Target, the secretion system C-terminal sorting domain-containing protein of a Marinimicrobia bacterium: MALPSVFALHQNYPNPFNPVTTINYDLPKEADVVIRIHDIMGREIVELVNDNQLPGYKTVNWNGINANGLPVSAGMYFYSIHAGEFHSVRKMIFLK

Starting design, a 68-residue minibinder: ETIFERYLKFLSKFPKKALEELAQQLSDEDPEFDYKPGENISKEELEEKIAEEMFKMAKKQYGYLKNN

Predicted structure:
């Protein structure tokens, strides 16, 4: 089984989503990974991932729930990854 | 802190390459967003362009942007 050759953050699927979307990301080597969701006002909504991870093709889901366990409003959101020196950010659309 | 200051603070956390990828996504989704791949633009200019687009998106979504 081949490992990814480069770090990557992929477009979420489905997008737009209701109520759950999948975020795929690739780690070619072990890294401390942080994945965060922000709203279009630039405010942090939730931290989905914050741990050390081995190389591989990775997945995390988001169901539109903030750090306090409460649903967010429909709208546009950003998701970002920081994995070692790799940084990426993409936009997603949450439907009610 | 103004909304643009918040946008720029958020965007400053990413390297230029990541912001170019985000700008490409925004350009693909909004025909009025003026971004050309390979454009000779500083990271700071790119941040300002993206921040203006974020403001536009927030205005469409919330309707309250003229005050910030």
């Amino acid at each position: 089984m081949a490992l990814p050759s480069v770090f990557a953050l992929h477009q979420n699927y489905p997008n737009p989503f209701n109520p759950v979307t999948t975020i795929n990301y690739d780690l070619p080597k072990e890294a401390d990974v942080v994945i965060r969701i922000h709203d279009i006002m630039g405010r942090e909504i939730v931290e989905l991932v914050n741990d050390n991870q081995l190389p591989g093709y990775k997945t995390v889901n988001w169901n539109g729930i903030n750090a306090n366990g409460l649903p967010v409003s429909a709208g546009m959101y950003f998701y970002s990854i920081h994995a070692g020196e790799f940084h990426s950010v993409r936009k997603m659309i949450f439907l009610k | 802190e103004t909304i643009f200051e918040r946008y720029l603070k958020f965007l400053s956390k990413f390297p230029k390459k990541a912001l170019e990828e985000l700008a490409q996504q925004l350009s693909d989704e909004d025909p009025e967003f003026d971004y050309k791949p390979g454009e000779n633009i500083s990271k700071e200019e790119l941040e300002e362009k993206i921040a203006e687009e974020m403001f536009k998106m927030a205005k469409k979504q919330y309707g309250y942007l003229k005050n910030n």

The binder's three helices lie against target strands carrying His38, Met76, Phe78, His82 and His87 to Lys91, and against the target loop from Ile40 to Arg43. None of these binders has been made or tested, so structures and binding effects alike are computed. Each variant is compared with the reference, the best design so far. Swaps are always in the binder, and the residues they contact are the target's.

## Position 18

Would A18S disrupt binding? No, predicted binding looks undisturbed. Ala18 in helix 2 only grazes the target's His87, Ser88 and Val89. Serine adds a hydrogen bond to the Val89 backbone, to no evident benefit, and the starting design remains the reference.

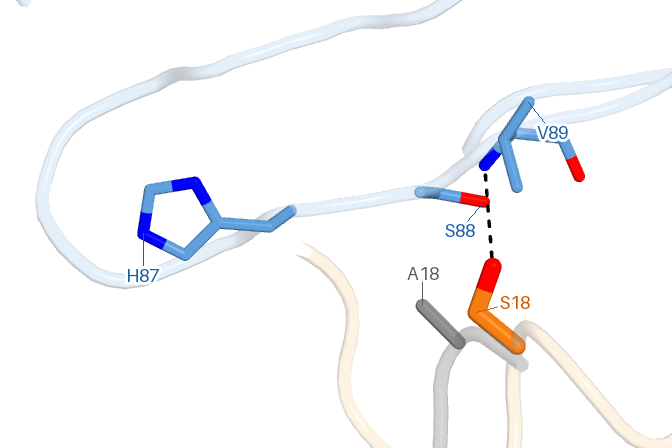
A18S (old side chain gray, new orange) beside target His87, Ser88 and Val89 (blue). These views use one predicted model apiece and draw its polar contacts as dashes; a bond that most other predictions lack is treated as absent in the text.

## Positions 6, 26 and 54

In which direction does R6W/L26Y/M54F push binding? Sharply downward, the model predicts. In the reference, Arg6 rests on target Gly42 and Arg43, Leu26 on Lys91, and Met54 on Phe78. The new aromatics may crowd the interface, but the variant has no reliable placement and no single swap can be blamed.

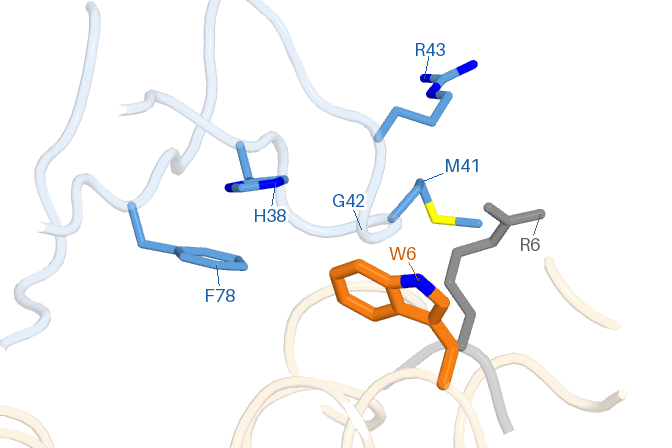
R6W near target His38, Gly42 and Arg43.

## Positions 26, 61 and 62

Is L26I/Q61E/Y62F worth synthesizing for tighter binding? No, it is expected to bind worse. Ile26 and Glu61 keep their predecessors' contacts, while Phe62 in helix 3 holds target Ile40 but loses Met41. That loss might matter, as might the new charge at 61; the effects cannot be separated.

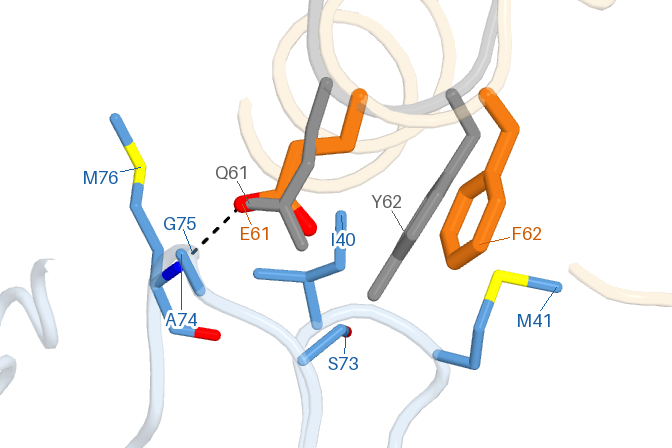
Q61E and Y62F near target Ile40, Met41, Gly75 and Met76.

## Positions 14, 22 and 29

Is F14L/L22Q/E29W affinity-enhancing, reducing or neutral? Strongly reducing, by prediction. The swaps remove Phe14's ring from target Ser80, His82, Ser88 and Val89, make a polar residue of Leu22 beside Phe78, and take away Glu29's salt bridge to Lys91. The model cannot settle on a binding position, and the cause stays open.

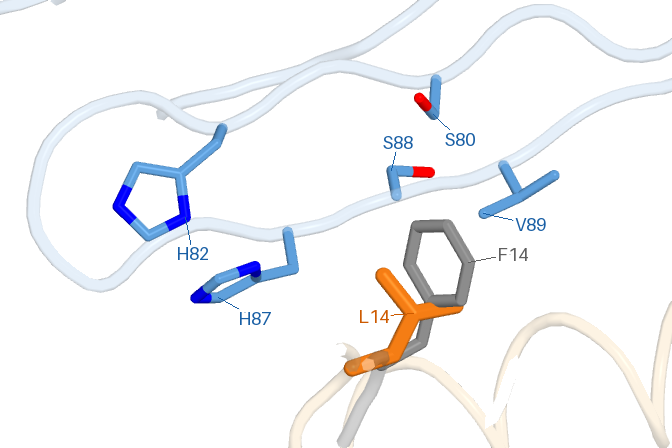
F14L near target Ser80, His82 and Val89.

## Position 7

Does Y7N bring about stronger binding? No, modelled binding roughly matches the reference, which stays. Tyr7 in helix 1 hydrogen-bonds to the target's Ile40 backbone and leans on Met41. Asparagine keeps that bond and trades the packing for a bond to the Gly42 backbone, apparently an even exchange.

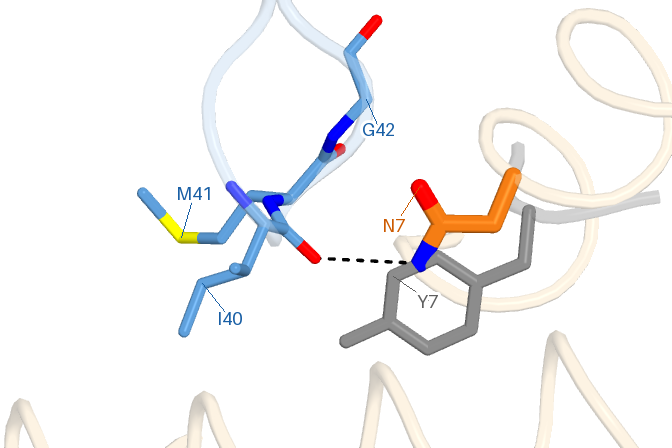
Y7N beside target Ile40, Met41 and Gly42.

## Position 13

Would you say K13Q pushes affinity up or down? Up, in the prediction. Lys13 in helix 1 hardly reaches target His82 and His87, whereas glutamine lies against His82 and hydrogen-bonds to it. A neutral amide probably suits this histidine better than a positive charge does. This variant becomes the reference.

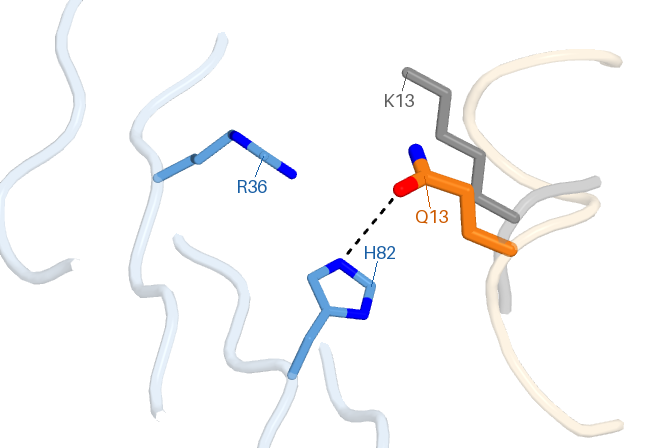
K13Q near target Arg36 and His82.

## Position 14

Would F14L alone disrupt binding? Yes, predicted binding is badly disrupted. Phe14, in the loop after helix 1, spans target Ser80, His82, His87, Ser88 and Val89. Leucine reaches only Val89, and neighbouring Gln13 lets go of His82. A broad, flat ring seems necessary to cover this patch.

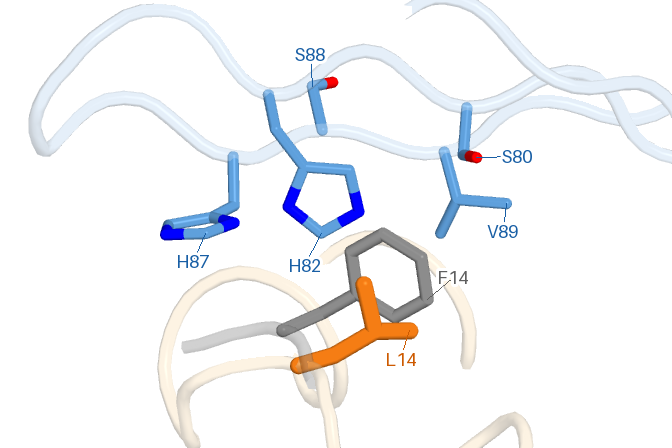
F14L against target Ser80, His82, His87, Ser88 and Val89.

## Position 15

Which way does P15E push binding? Downward, as modelled. Pro15 sits against target His87. Glutamate replaces that packing with a backbone hydrogen bond, and binder Glu21 gains a salt bridge to Arg90. These additions may fail to repay the loss of proline's packing and its stiffening of the loop.

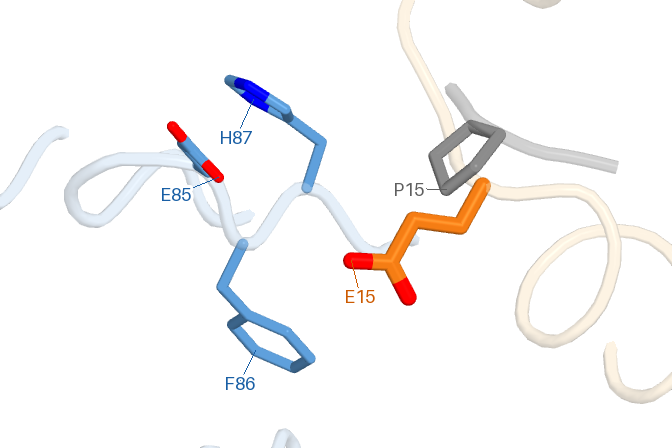
P15E near target Glu85, Phe86 and His87.

## Position 14 again

Is F14I worth making for tighter binding? No, it is expected to bind far worse. Like leucine, isoleucine keeps only target Val89, and the binder's Arg6, Tyr7 and Gln13 lose hydrogen bonds. Hydrophobicity alone appears unable to replace the ring.

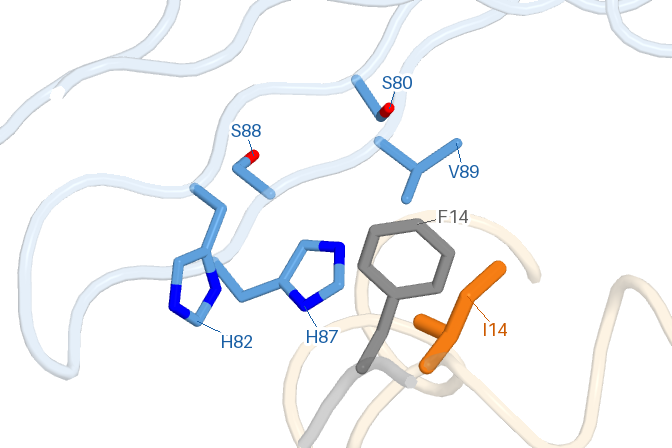
F14I against target Ser80, His82, His87, Ser88 and Val89.

## Positions 10, 15 and 22

How would you categorise F10V/P15H/L22I? As strongly affinity-reducing in the model. The reference sets Phe10 on target His38 and Phe78, Pro15 on His87, and Leu22 on Phe78, Val89 and Arg90. Reshaping all three may spoil the fit, but no dependable bound structure emerges to show how.

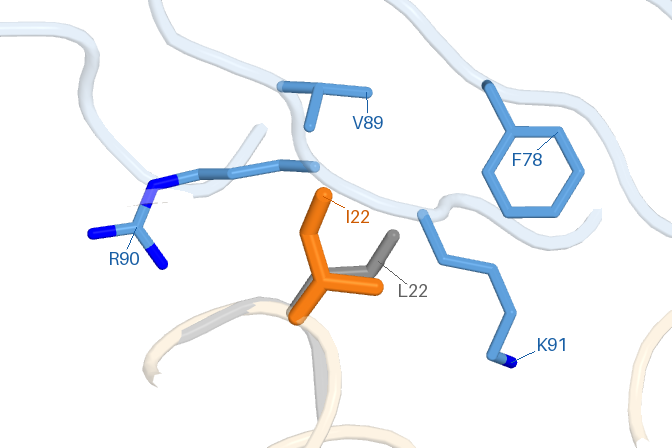
L22I, with the variant laid onto the earlier design's pose, near target Phe78, Val89 and Arg90.

## Position 25

Does Q25Y strengthen binding? No, the prediction is about level with the reference, which stays. Gln25 in helix 2 hydrogen-bonds to target Gln11 and the Lys91 backbone. Tyrosine instead lies on Arg90 and hydrogen-bonds to it, while binder Phe14 loses some contact. Gains and losses seem to cancel.

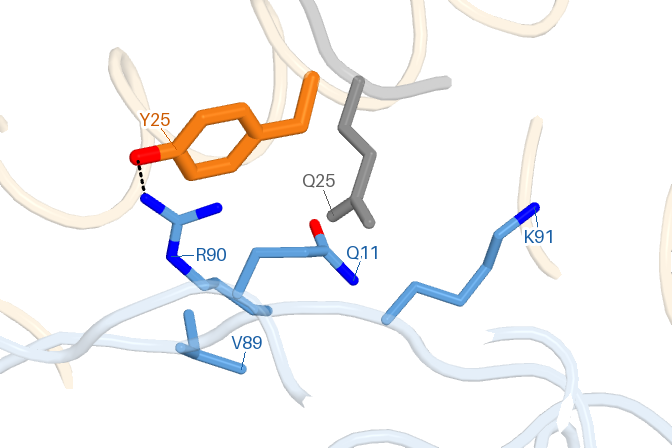
Q25Y near target Gln11, Arg90 and Lys91.

## Positions 14, 25 and 29

Do you think F14M/Q25I/E29Y moves affinity up or down? Far down, as computed. Met14 merely brushes target His82. Ile25 trades hydrogen bonds for packing along Val89 to Lys91, and Tyr29 gives up the Lys91 salt bridge for Met76. Earlier single swaps make the lost ring a likely contributor, though the others may share the blame.

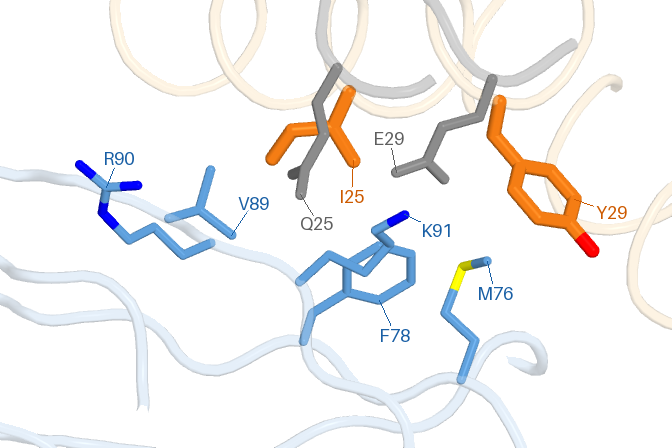
Q25I and E29Y, with the old binder laid onto the new pose, near target Met76, Arg90 and Lys91.

## Position 25 again

Would Q25E disrupt binding? No, it enhances predicted binding. Glutamate loses the bond to target Gln11, but keeps the one to the Lys91 backbone and forms a salt bridge with Arg90. Since tyrosine's contact with Arg90 brought no net gain, the complementary charge is the likely advantage. Binder Leu26 also shifts from Lys91 to Met76. The new reference carries K13Q/Q25E.

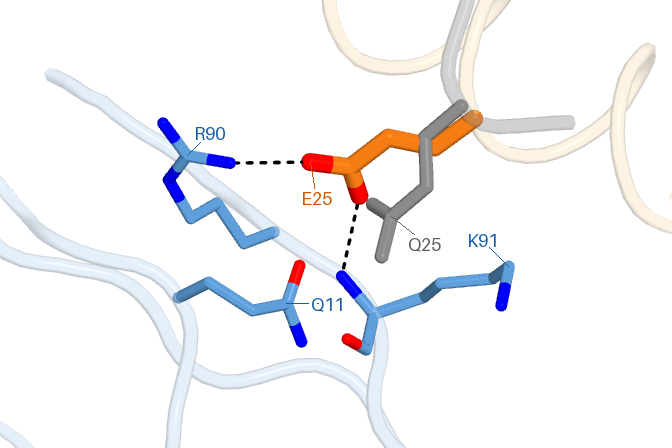
Q25E near target Gln11, Arg90 and Lys91.

## Position 22

In which direction does L22F push binding? Downward, the model suggests. Both residues touch target Phe78, Val89 and Arg90 from helix 2. However, binder Leu26 loses Met76 and Met54 loses Ile40, so the larger ring may nudge its neighbours out of place.

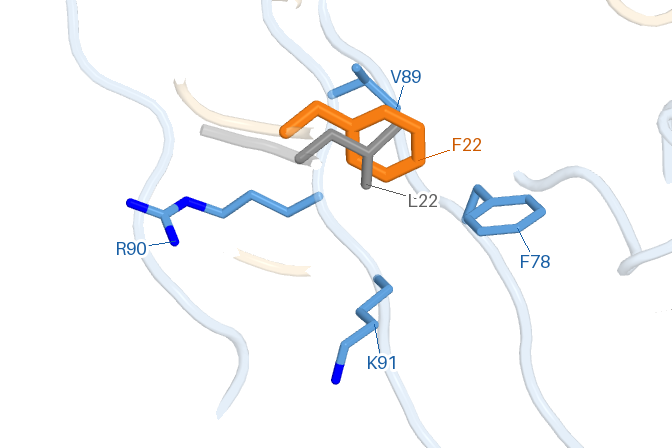
L22F against target Phe78, Val89 and Arg90.

## Position 4

Is F4M worth synthesizing for tighter binding? Probably not; predicted binding looks unchanged. Neither side chain at this helix 1 position keeps lasting contact with the target, and the reference retains Phe4.

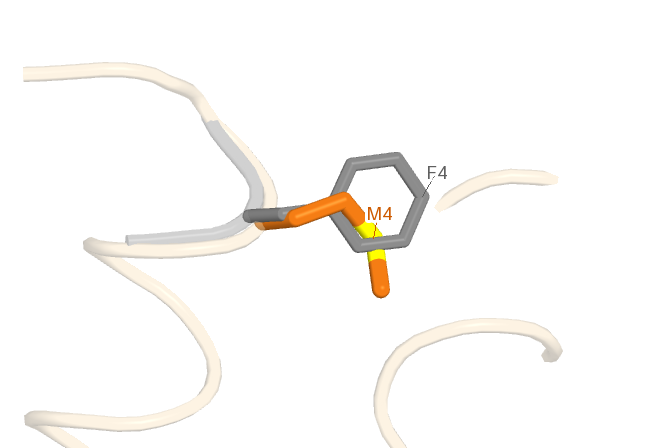
F4M, with no target residue close enough to be drawn.

## Position 7 again

Is Y7M affinity-enhancing, reducing or neutral? Neutral, by prediction. Methionine stays on target Met41 but loses Gly42 and the hydrogen bond to Ile40. Together with Y7N, this suggests a tolerant position. The reference keeps Tyr7.

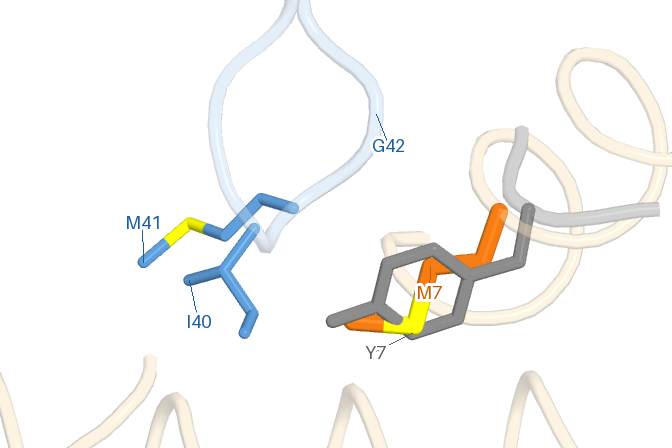
Y7M beside target Ile40, Met41 and Gly42.

## Position 26

Does L26T bring about stronger binding? No, modelled binding weakens. Leu26 in helix 2 rests on target Met76, while the smaller, polar threonine hydrogen-bonds to Lys91 instead. Binder Glu25 and Glu29 also lose packing. The new bond seems a poor trade for hydrophobic contact.

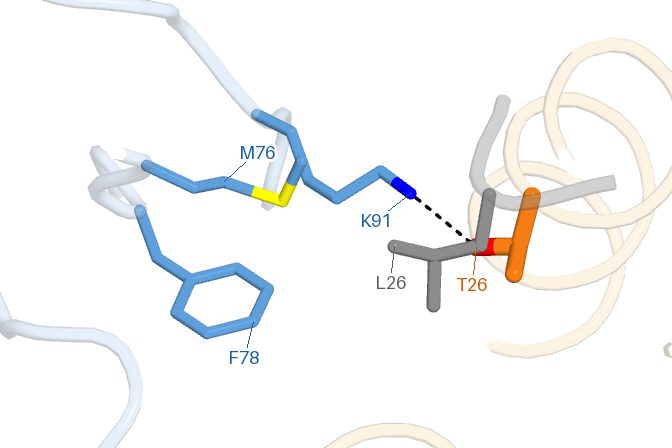
L26T near target Met76, Phe78 and Lys91.

## Position 54

What is your view: does M54V push affinity up or down? Steeply down, in the prediction. Both residues touch target Ile40 and Phe78 from helix 3, so the contacts do not explain the drop. Short, branched valine may fill the space poorly or destabilise the helix.

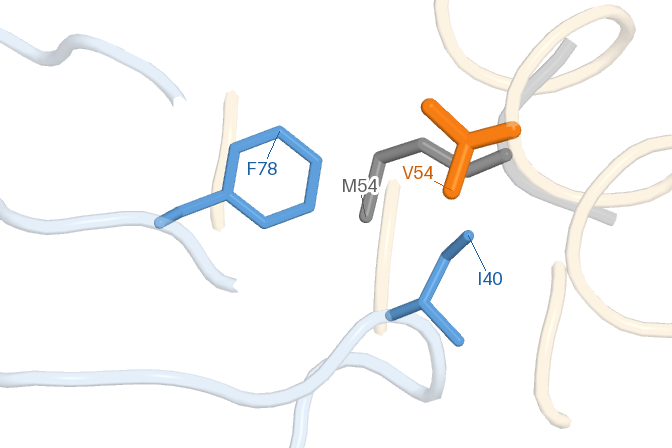
M54V against target Ile40 and Phe78.

## Positions 27, 57 and 65

Would S27L/M57L/L65V disrupt binding? No, predicted binding improves. Position 27 has no lasting target contact before or after, and Leu57 keeps methionine's contacts with target Ile40 and Met76. Val65, in the binder's tail, newly reaches Met41. That contact may help, but no swap is isolated, and all three are carried forward together.

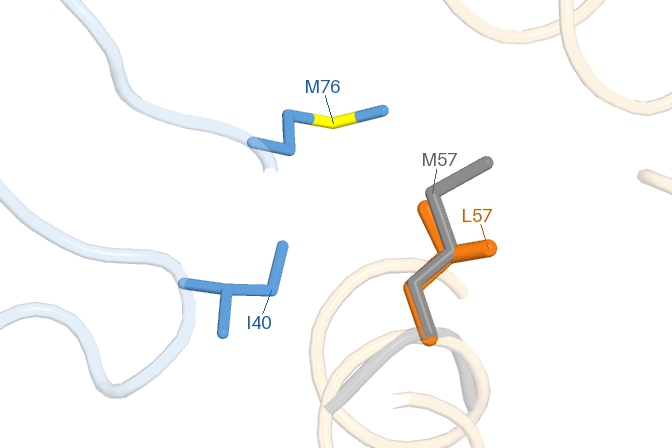
M57L against target Ile40 and Met76.

## What this target wants

The best design overall carries K13Q/Q25E/S27L/M57L/L65V. It is predicted to bind far better than the start, with a confidently modelled interface.

Final design: ETIFERYLKFLSQFPKKALEELAQELLDEDPEFDYKPGENISKEELEEKIAEEMFKLAKKQYGYVKNN

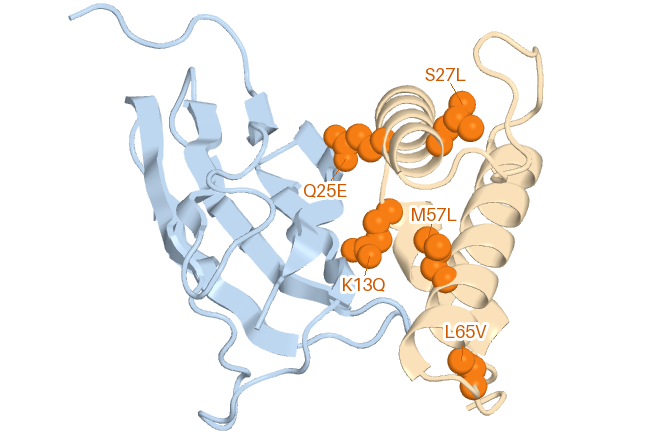
The final complex, with the target pale blue, the binder pale orange and side chains that differ from the start as orange spheres.

The predictions favor a hydrophobic centre, with the binder's Phe14 spread across the target strands from Ser80 to Val89, Pro15 on His87, Leu22 on Phe78 and Val89, Leu26 on Met76, and Met54 on Ile40 and Phe78. The binder's Leu57, Tyr62 and Val65 extend this cover around target Ile40 and Met41, although their individual worth is unresolved.

Around that centre, they favor a neutral amide at binder position 13 for target His82 and a negative charge at 25 for Arg90, with Glu29 still paired to Lys91. Binder positions 4, 7 and 18 tolerate the swaps tried.

The predictions argue against an aliphatic side chain at binder position 14, valine at 54, a bulky ring at 22, and giving up packing at 15 or 26 for a hydrogen bond.